Client: The target is a DUF2799 domain-containing protein from Dickeya, and the binder is a minibinder.
Target sequence: MTKVMVLTALILSLTGCQTAPDITCNNDGNRFWYEAGYNDATSGAIVKDNETLSEWSGRPEIDRHAYLAGYRAGQMELCHTDTLANWGSSGKPFPSGCDSVQDTEKLRKIWQSAIDQTHISAKS
Starting binder sequence: PSPEEELDDYRLYAGSQAANLPDDISDEAIRRILRKAAREFPNAEELREEYEEIIEELVEKHRERRAQ

Structure prediction before any mutation:
């Protein structure tokens, strides 16, 4: 029954942070990348690649998963009919984060109608 | 990240890249760009068939957009 000693040691590892480098347990690191993604999505920007993230942040290592998690959260907040109607009324180009969602064609029509309405209102 | 999470991350990343490509780009150029993007992910060889499925889906989506 050699498996008992190994399995018992693994159960005690529920504390998580003790097995990670100090930097990975630092909330600022994960939050930094998540907020970067969230801000990119909600500003309508394209997803940054790893080289761009490294250059932008000045950090040699990036947390791409955290960045994309934040980007995804921003998509879910931005890519709705009400939000994109407001976006289009502001004259902003269709946000890149909304091109990859399931109902993108419906959202693009809402956005386009709002942009067209601002031109009609300006003429009236 | 799990393999499922990695593929979801890739789908978001590659979908964003593909959506920003010009309408007159060839399908093979799109594939080349999206395969290059897949190699930035740690399990690109192990998940090769799954990545290729996503790539072909995105190529078809771009083709459909161009036909509108």
């Amino acid at each position: 029954m050699t498996k008992v000693m190994v399995l018992t040691a693994l159960i005690l590892s529920l504390t998580g942070c003790q097995t990670a480098p100090d930097i990975t347990c630092n909330n600022d690191g994960n939050r930094f990348w998540y907020e970067a993604g969230y801000n990119d999505a909600t500003s309508g920007a394209i997803v940054k690649d790893n080289e761009t993230l490294s250059e932008w942040s000045g950090r040699p290592e990036i947390d791409r998963h955290a960045y994309l998690a934040g980007y995804r959260a921003g998509q879910m907040e931005l890519c709705h009919t009400d939000t994109l109607a407001n976006w289009g009324s502001s004259g902003k180009p269709f946000p890149s984060g909304c091109d990859s969602v399931q109902d993108t064609e419906k959202l693009r029509k809402i956005w386009q109608s709002a942009i067209d309405q601002t031109h009609i209102s300006a003429k009236s | 990240p799990s393999p499922e999470e990695e593929l979801d991350d890739y789908r978001l990343y590659a979908g964003s890249q593909a959506a920003n490509l010009p309408d007159d780009i060839s399908d093979e150029a799109i594939r080349r760009i999206l395969r290059k993007a897949a190699r930035e992910f740690p399990n690109a060889e192990e998940l090769r068939e799954e990545y290729e499925e996503i790539i072909e889906e995105l190529v078809e989506k771009h083709r459909e957009r161009r036909a509108q």
Structures and binding effects here are all computed predictions, judged at the modelled interface; none is a laboratory measurement. The first design carries Pro42Asp, in a loop of the binder. What is the net effect on binding against the starting design, which serves as the reference?

Consultant: Pro42 has no lasting contact with the target in the reference. The prediction is a net loss in binding, and a large one, so the reference stays. The model settles on no dependable pose for Asp42, so its contacts can't be read and the cause stays open.

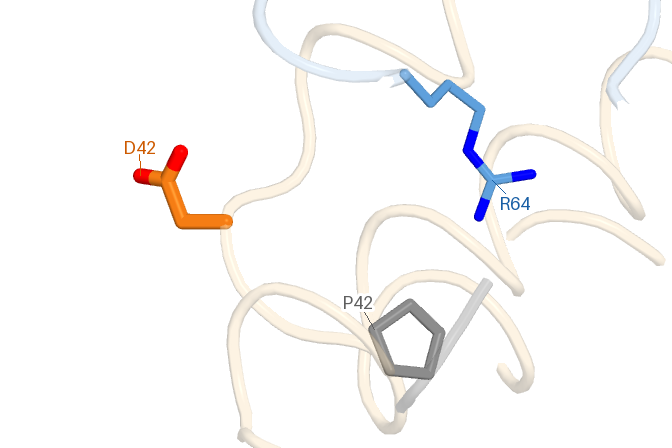
Pro42Asp laid onto the earlier design's pose, with the old side chain in gray, the new one in orange and target Arg64 in blue. Each close-up shows one of several predicted models, with close polar atoms joined by dashes; the description keeps to bonds found in a majority of the models.

Client: The next design has Leu12Phe, in the binder's first helix. In which direction does binding move?

Consultant: Leu12 lies against the target's Leu68, Tyr71 and Arg72. The predicted direction is upward, a clear improvement, and Phe12 is carried forward into the reference. Phe12 keeps all three contacts and adds the target's Gln75. The likely reason is size: the larger aromatic ring covers more of this mostly nonpolar patch.

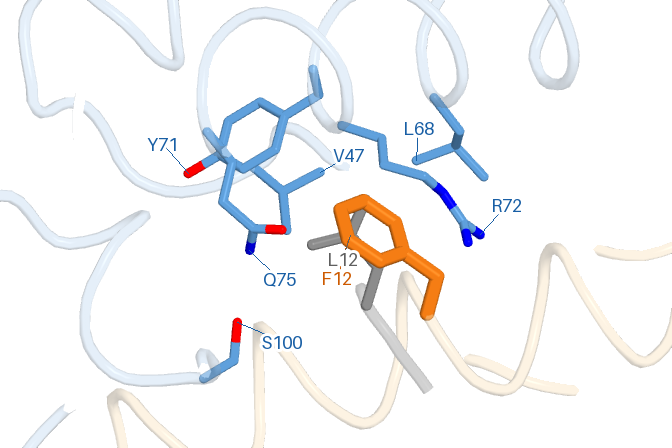
Leu12Phe, with target Val47, Leu68, Tyr71, Arg72, Gln75 and Ser100.

Client: Ser16Gln is one turn further along the same helix. Where does that design stand relative to the reference?

Consultant: Ser16 only grazes the target's Val47 and Ser100. The Gln16 design is predicted to stand ahead of the reference, plainly so, and becomes the new one. Gln16 rests on the target's Val47 and Tyr71 and hydrogen-bonds to Gln75 and Ser100. A longer polar side chain probably reaches partners that serine is too short to meet.

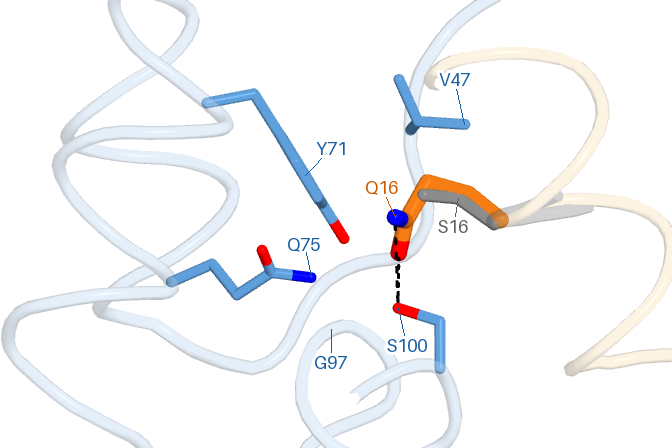
Ser16Gln, with target Val47, Tyr71, Gln75, Gly97 and Ser100.

Client: Now the second helix, with Glu40Arg. What is the net effect?

Consultant: Glu40 forms a salt bridge with the target's Arg64 and sits against Asp49 and Asn50, although Asp49 carries the same charge as it does. It also hydrogen-bonds with Asn50 through both its backbone and its side chain. The model predicts a large net loss in binding, so Glu40 stays. Arg40 makes only slight contact with the target's Asn50, Glu51 and Arg64. The reversed charge probably matters most, since it trades attraction to Arg64 for repulsion.

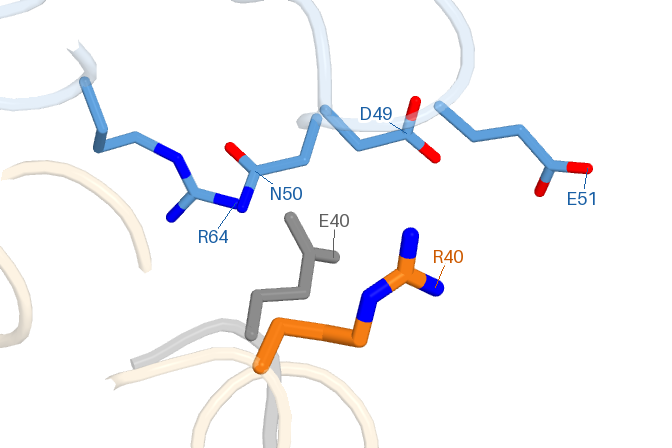
Glu40Arg, with target Asp49, Asn50, Glu51 and Arg64.

Client: Gln16Lys returns to the first helix. Does predicted binding go up or down?

Consultant: Gln16 touches the target's Val47 and Tyr71 and hydrogen-bonds to Gln75 and Ser100. The predicted direction is downward, by a clear margin, and Gln16 is kept. Yet Lys16 holds all of those contacts and adds a hydrogen bond to the backbone of the target's Gly97. The loss may lie nearby: the binder's Asn20 gives up its hydrogen bonds to Asp99 and to the backbone of Ser96. Contacts at position 16 alone don't explain the result.

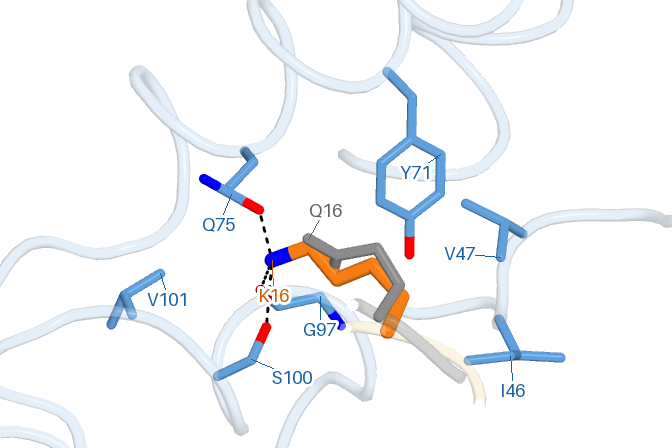
Gln16Lys, with target Ile46, Val47, Tyr71, Gln75, Gly97, Ser100 and Val101.

Client: Phe12Leu puts leucine back at position 12, now with Gln16 present. How does it compare with the reference?

Consultant: Phe12 covers the target's Leu68, Tyr71, Arg72 and Gln75. The Leu12 design is predicted to fall far behind the reference, so Phe12 stays. Leu12 loses Gln75, and the binder's Gln16 drops its hydrogen bonds to Gln75 and Ser100, gaining one to Tyr71. The smaller side chain probably leaves this patch less well covered.

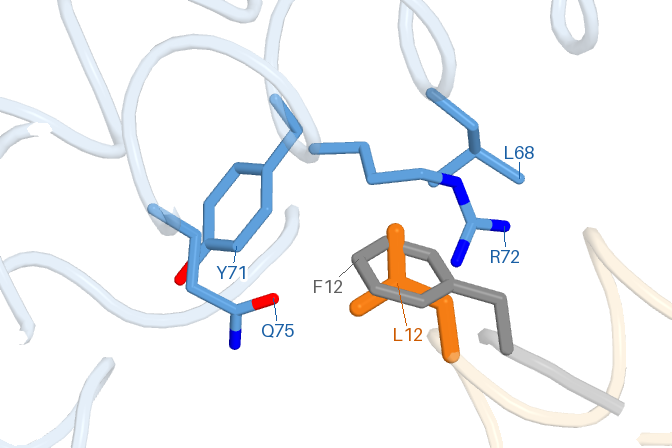
Phe12Leu, with target Leu68, Tyr71, Arg72 and Gln75.

Client: Pro1Gln changes the loop at the binder's start. What net effect is predicted?

Consultant: Pro1 has no lasting contact in the reference. The prediction is a net gain in binding, and Gln1 joins the reference. Gln1 comes only lightly against the target's His65, which is too little to account for the gain.

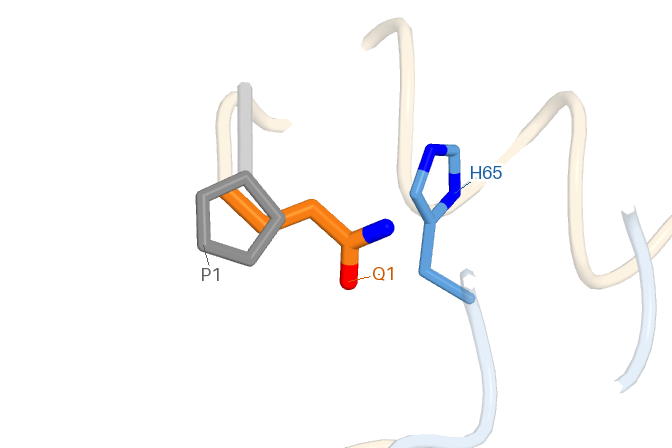
Pro1Gln, with target His65.

Client: Asn20Tyr is near the far end of the first helix. Which way does binding go?

Consultant: Asn20 hydrogen-bonds to the target's Asp99 and to the backbone of Ser96. Binding is expected to deteriorate clearly, and Asn20 is retained. Tyr20 lies against the target's Ile46 and Ser96 but makes neither hydrogen bond. The added ring surface probably doesn't repay those lost polar contacts.

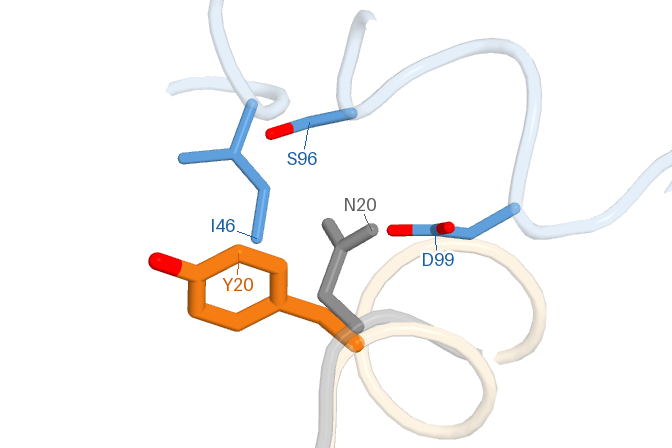
Asn20Tyr, with target Ile46, Ser96 and Asp99.

Client: With Tyr13Glu, in the middle of that helix, where does the design stand?

Consultant: Tyr13 rests on the target's Val47, Asp49 and Leu68. The Glu13 design is predicted to land far behind the reference, which is unchanged. Glu13 gains a salt bridge with the target's Arg64 and still touches Leu68, but loses Val47 and Asp49. A plausible reading is that one new charge pair can't replace the broad surface of the aromatic ring.

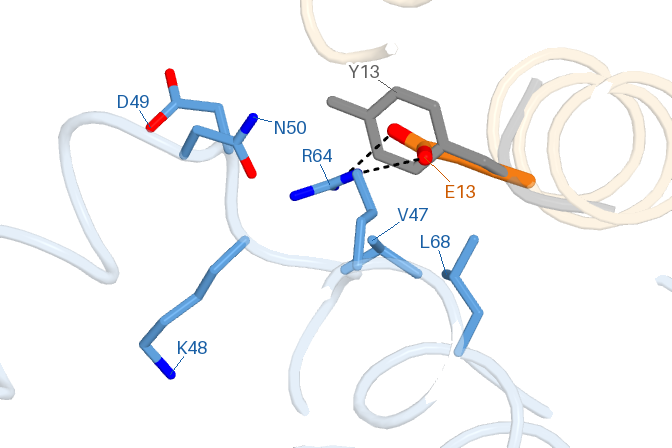
Tyr13Glu, with target Val47, Lys48, Asp49, Asn50, Arg64 and Leu68.

Client: Phe41Tyr adds just a hydroxyl group, in the loop after the second helix. What is the net effect?

Consultant: Phe41 packs against the target's Arg64. A net loss is predicted, and a large one, so Phe41 stays. Tyr41 still packs against Arg64, so its own contacts don't explain the drop. Neighboring binder residues do shift: Glu5 no longer packs on His65, and Glu40 loses its packing on Asp49 and its backbone hydrogen bond to Asn50.

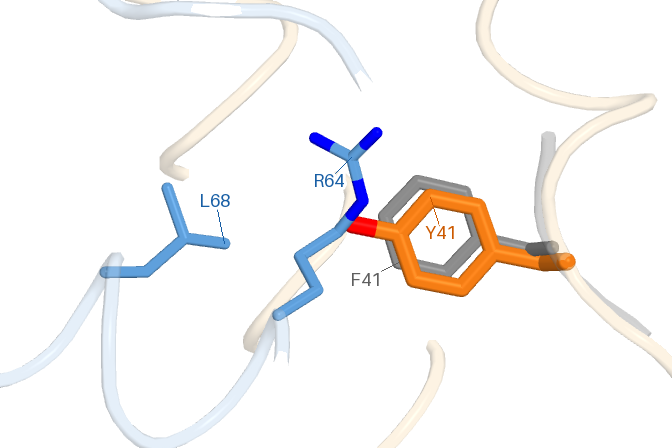
Phe41Tyr, with target Arg64 and Leu68.

Client: Gln17Phe puts an aromatic ring beside position 16. Is the predicted change up or down?

Consultant: Gln17 only brushes the target's Val47. The predicted change is downward, a clear loss, and Gln17 remains. Phe17 packs on the target's Ile46 and Val47, so it gains contact. Meanwhile the binder's Asn20 loses its hydrogen bond to Asp99, which may offset that gain.

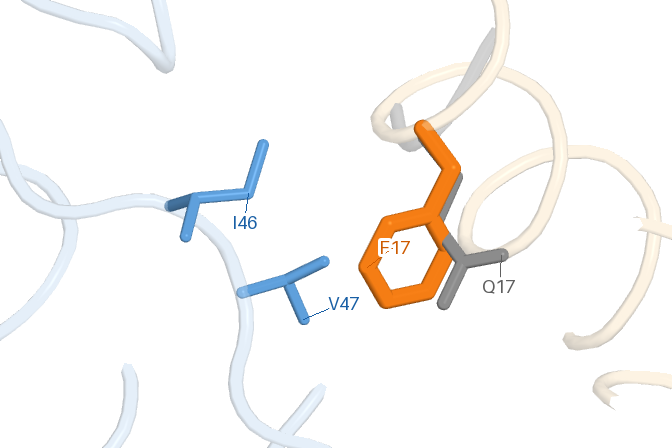
Gln17Phe, with target Ile46 and Val47.

Client: Asp8Glu keeps the charge and lengthens the side chain, early in the first helix. Where does it rank?

Consultant: Asp8 has a marginal contact with the target's Arg72. The Glu8 design is predicted to be about level with the reference, so Asp8 stays. Glu8 has no lasting contact. Since little contact is there to lose, a small effect is unsurprising.

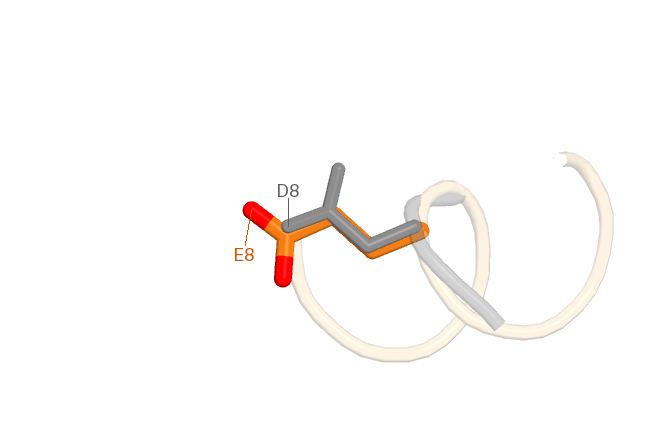
Asp8Glu, with no target residue close enough to be drawn.

Client: Phe12Tyr keeps the ring at position 12 and adds a hydroxyl group. What is the net effect?

Consultant: Phe12 covers the target's Leu68, Tyr71, Arg72 and Gln75. Essentially no net effect on binding is predicted, and Phe12 is kept. Tyr12 holds all four contacts and adds hydrogen bonds to Gln75 and to the backbone of Arg72, while the binder's Gln16 loses its packing on Tyr71. The ring's coverage probably matters more here than the extra polar group.

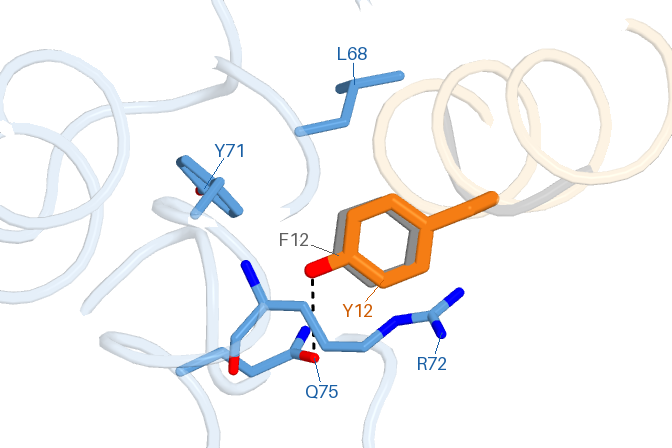
Phe12Tyr, with target Leu68, Tyr71, Arg72 and Gln75.

Client: Phe12Gln removes the ring at that same position. In which direction does binding change?

Consultant: The starting point is again Phe12 on the target's Leu68, Tyr71, Arg72 and Gln75. The model expects a clear move downward, so Phe12 stays. Gln12 hydrogen-bonds to Arg72 and to the backbone of Leu68, but no longer packs on Tyr71 or Gln75. Those hydrogen bonds probably don't make up for the lost aromatic surface.

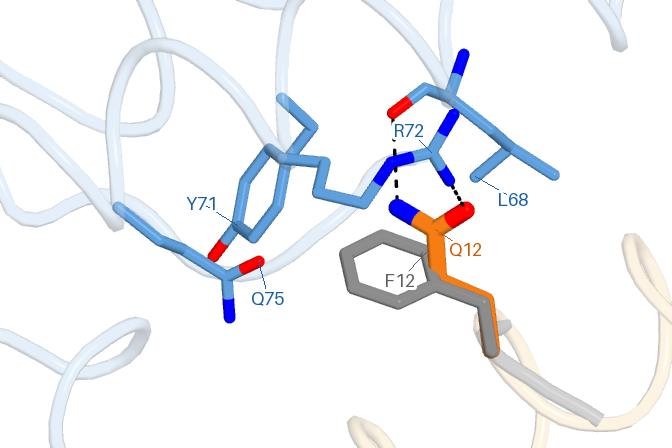
Phe12Gln, with target Leu68, Tyr71, Arg72 and Gln75.

Client: Glu5Pro is near the start of the first helix. How does that design compare with the reference?

Consultant: Glu5 packs on the target's His65 and hydrogen-bonds to it. The Pro5 design is predicted to be clearly behind the reference, and Glu5 is retained. Pro5 has no lasting contact with the target. Proline also restricts the backbone and often fits poorly in a helix, which may contribute.

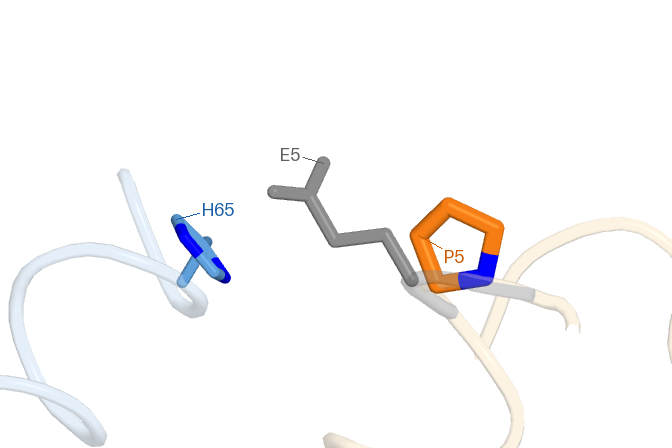
Glu5Pro, with target His65.

Client: Gln1Val makes the binder's first residue nonpolar. What net effect is predicted?

Consultant: Gln1 barely meets the target's His65. A clear net loss in binding is predicted, so Gln1 stays. Val1 actually packs on His65, so its own contact doesn't explain the loss. Elsewhere in the binder, Glu5 stops packing on His65 and Gln16 stops packing on Tyr71.

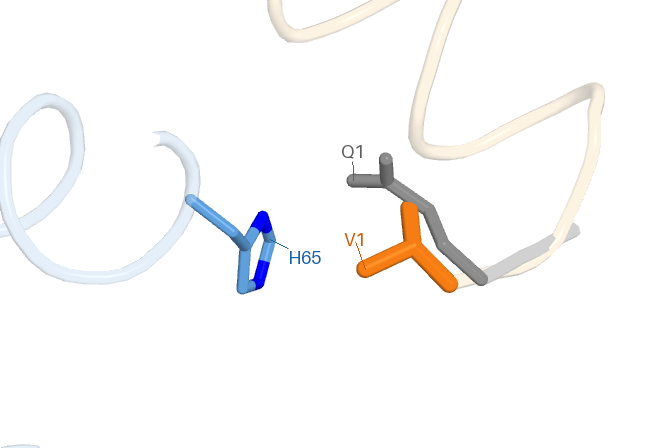
Gln1Val, with target His65.

Client: Glu5Ala trims the side chain at position 5. Does binding rise or fall?

Consultant: Glu5 packs on the target's His65 and hydrogen-bonds to it. No clear change in either direction is predicted, and the reference keeps Glu5. Ala5 has no lasting contact, but the binder's Gln1 now hydrogen-bonds to His65, which may compensate. Pro5 loses the same contacts and is predicted to do worse, so proline's effect on the helix is the likelier problem there.

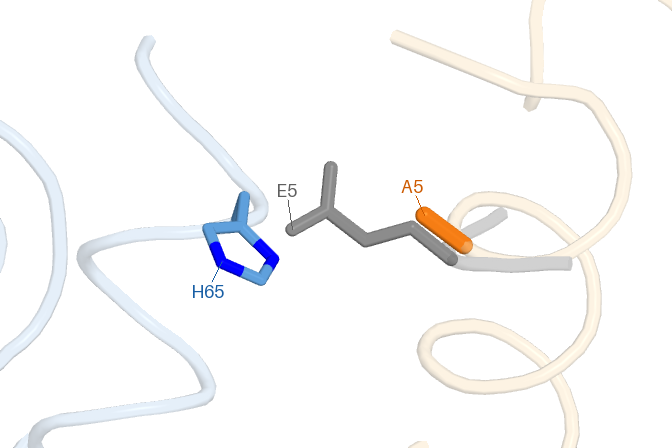
Glu5Ala, with target His65.

Client: Which design is the overall best?

Consultant: It is the reference carrying Pro1Gln, Leu12Phe and Ser16Gln, predicted to bind far better than the starting design.
Final binder sequence: QSPEEELDDYRFYAGQQAANLPDDISDEAIRRILRKAAREFPNAEELREEYEEIIEELVEKHRERRAQ

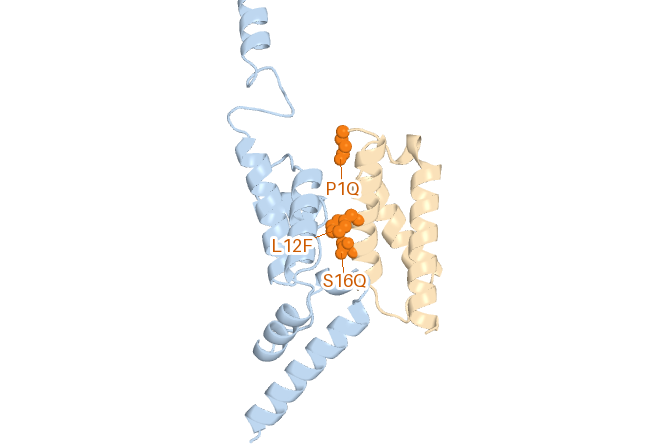
The whole final complex, with the target in pale blue, the binder in pale orange and the side chains that differ from the start as orange spheres.

Client: What does this target want from a binder?

Consultant: The predictions favor a first helix that lays an aromatic residue at position 12 over the target's Leu68, Tyr71, Arg72 and Gln75. Phe and Tyr are about equal there, while Leu and Gln fall behind. Tyr13 should keep its ring against Val47, Asp49 and Leu68; Glu is a poor replacement. Position 16 favors a long, uncharged polar side chain, with Gln ahead of both Ser and Lys, though the reason Lys lags is uncertain.

Asn20 is worth keeping for its polar contacts with Ser96 and Asp99, and bulky aromatics at positions 17 and 20 are best avoided. In the second helix, a negative charge at position 40 suits Arg64, and a positive one should be avoided. Phe41 and Pro42 are best left alone, though the contacts don't show why.

Around His65 the demands are looser. Gln is favored at position 1 over Pro and Val, for reasons that remain unclear. Position 5 tolerates Ala but not Pro, and position 8 accepts either acid. Asp9, which contacts His65 and Leu68, and Ala19, which contacts Asp99 and Ser100, also belong to the modelled interface, but no substitution tests them.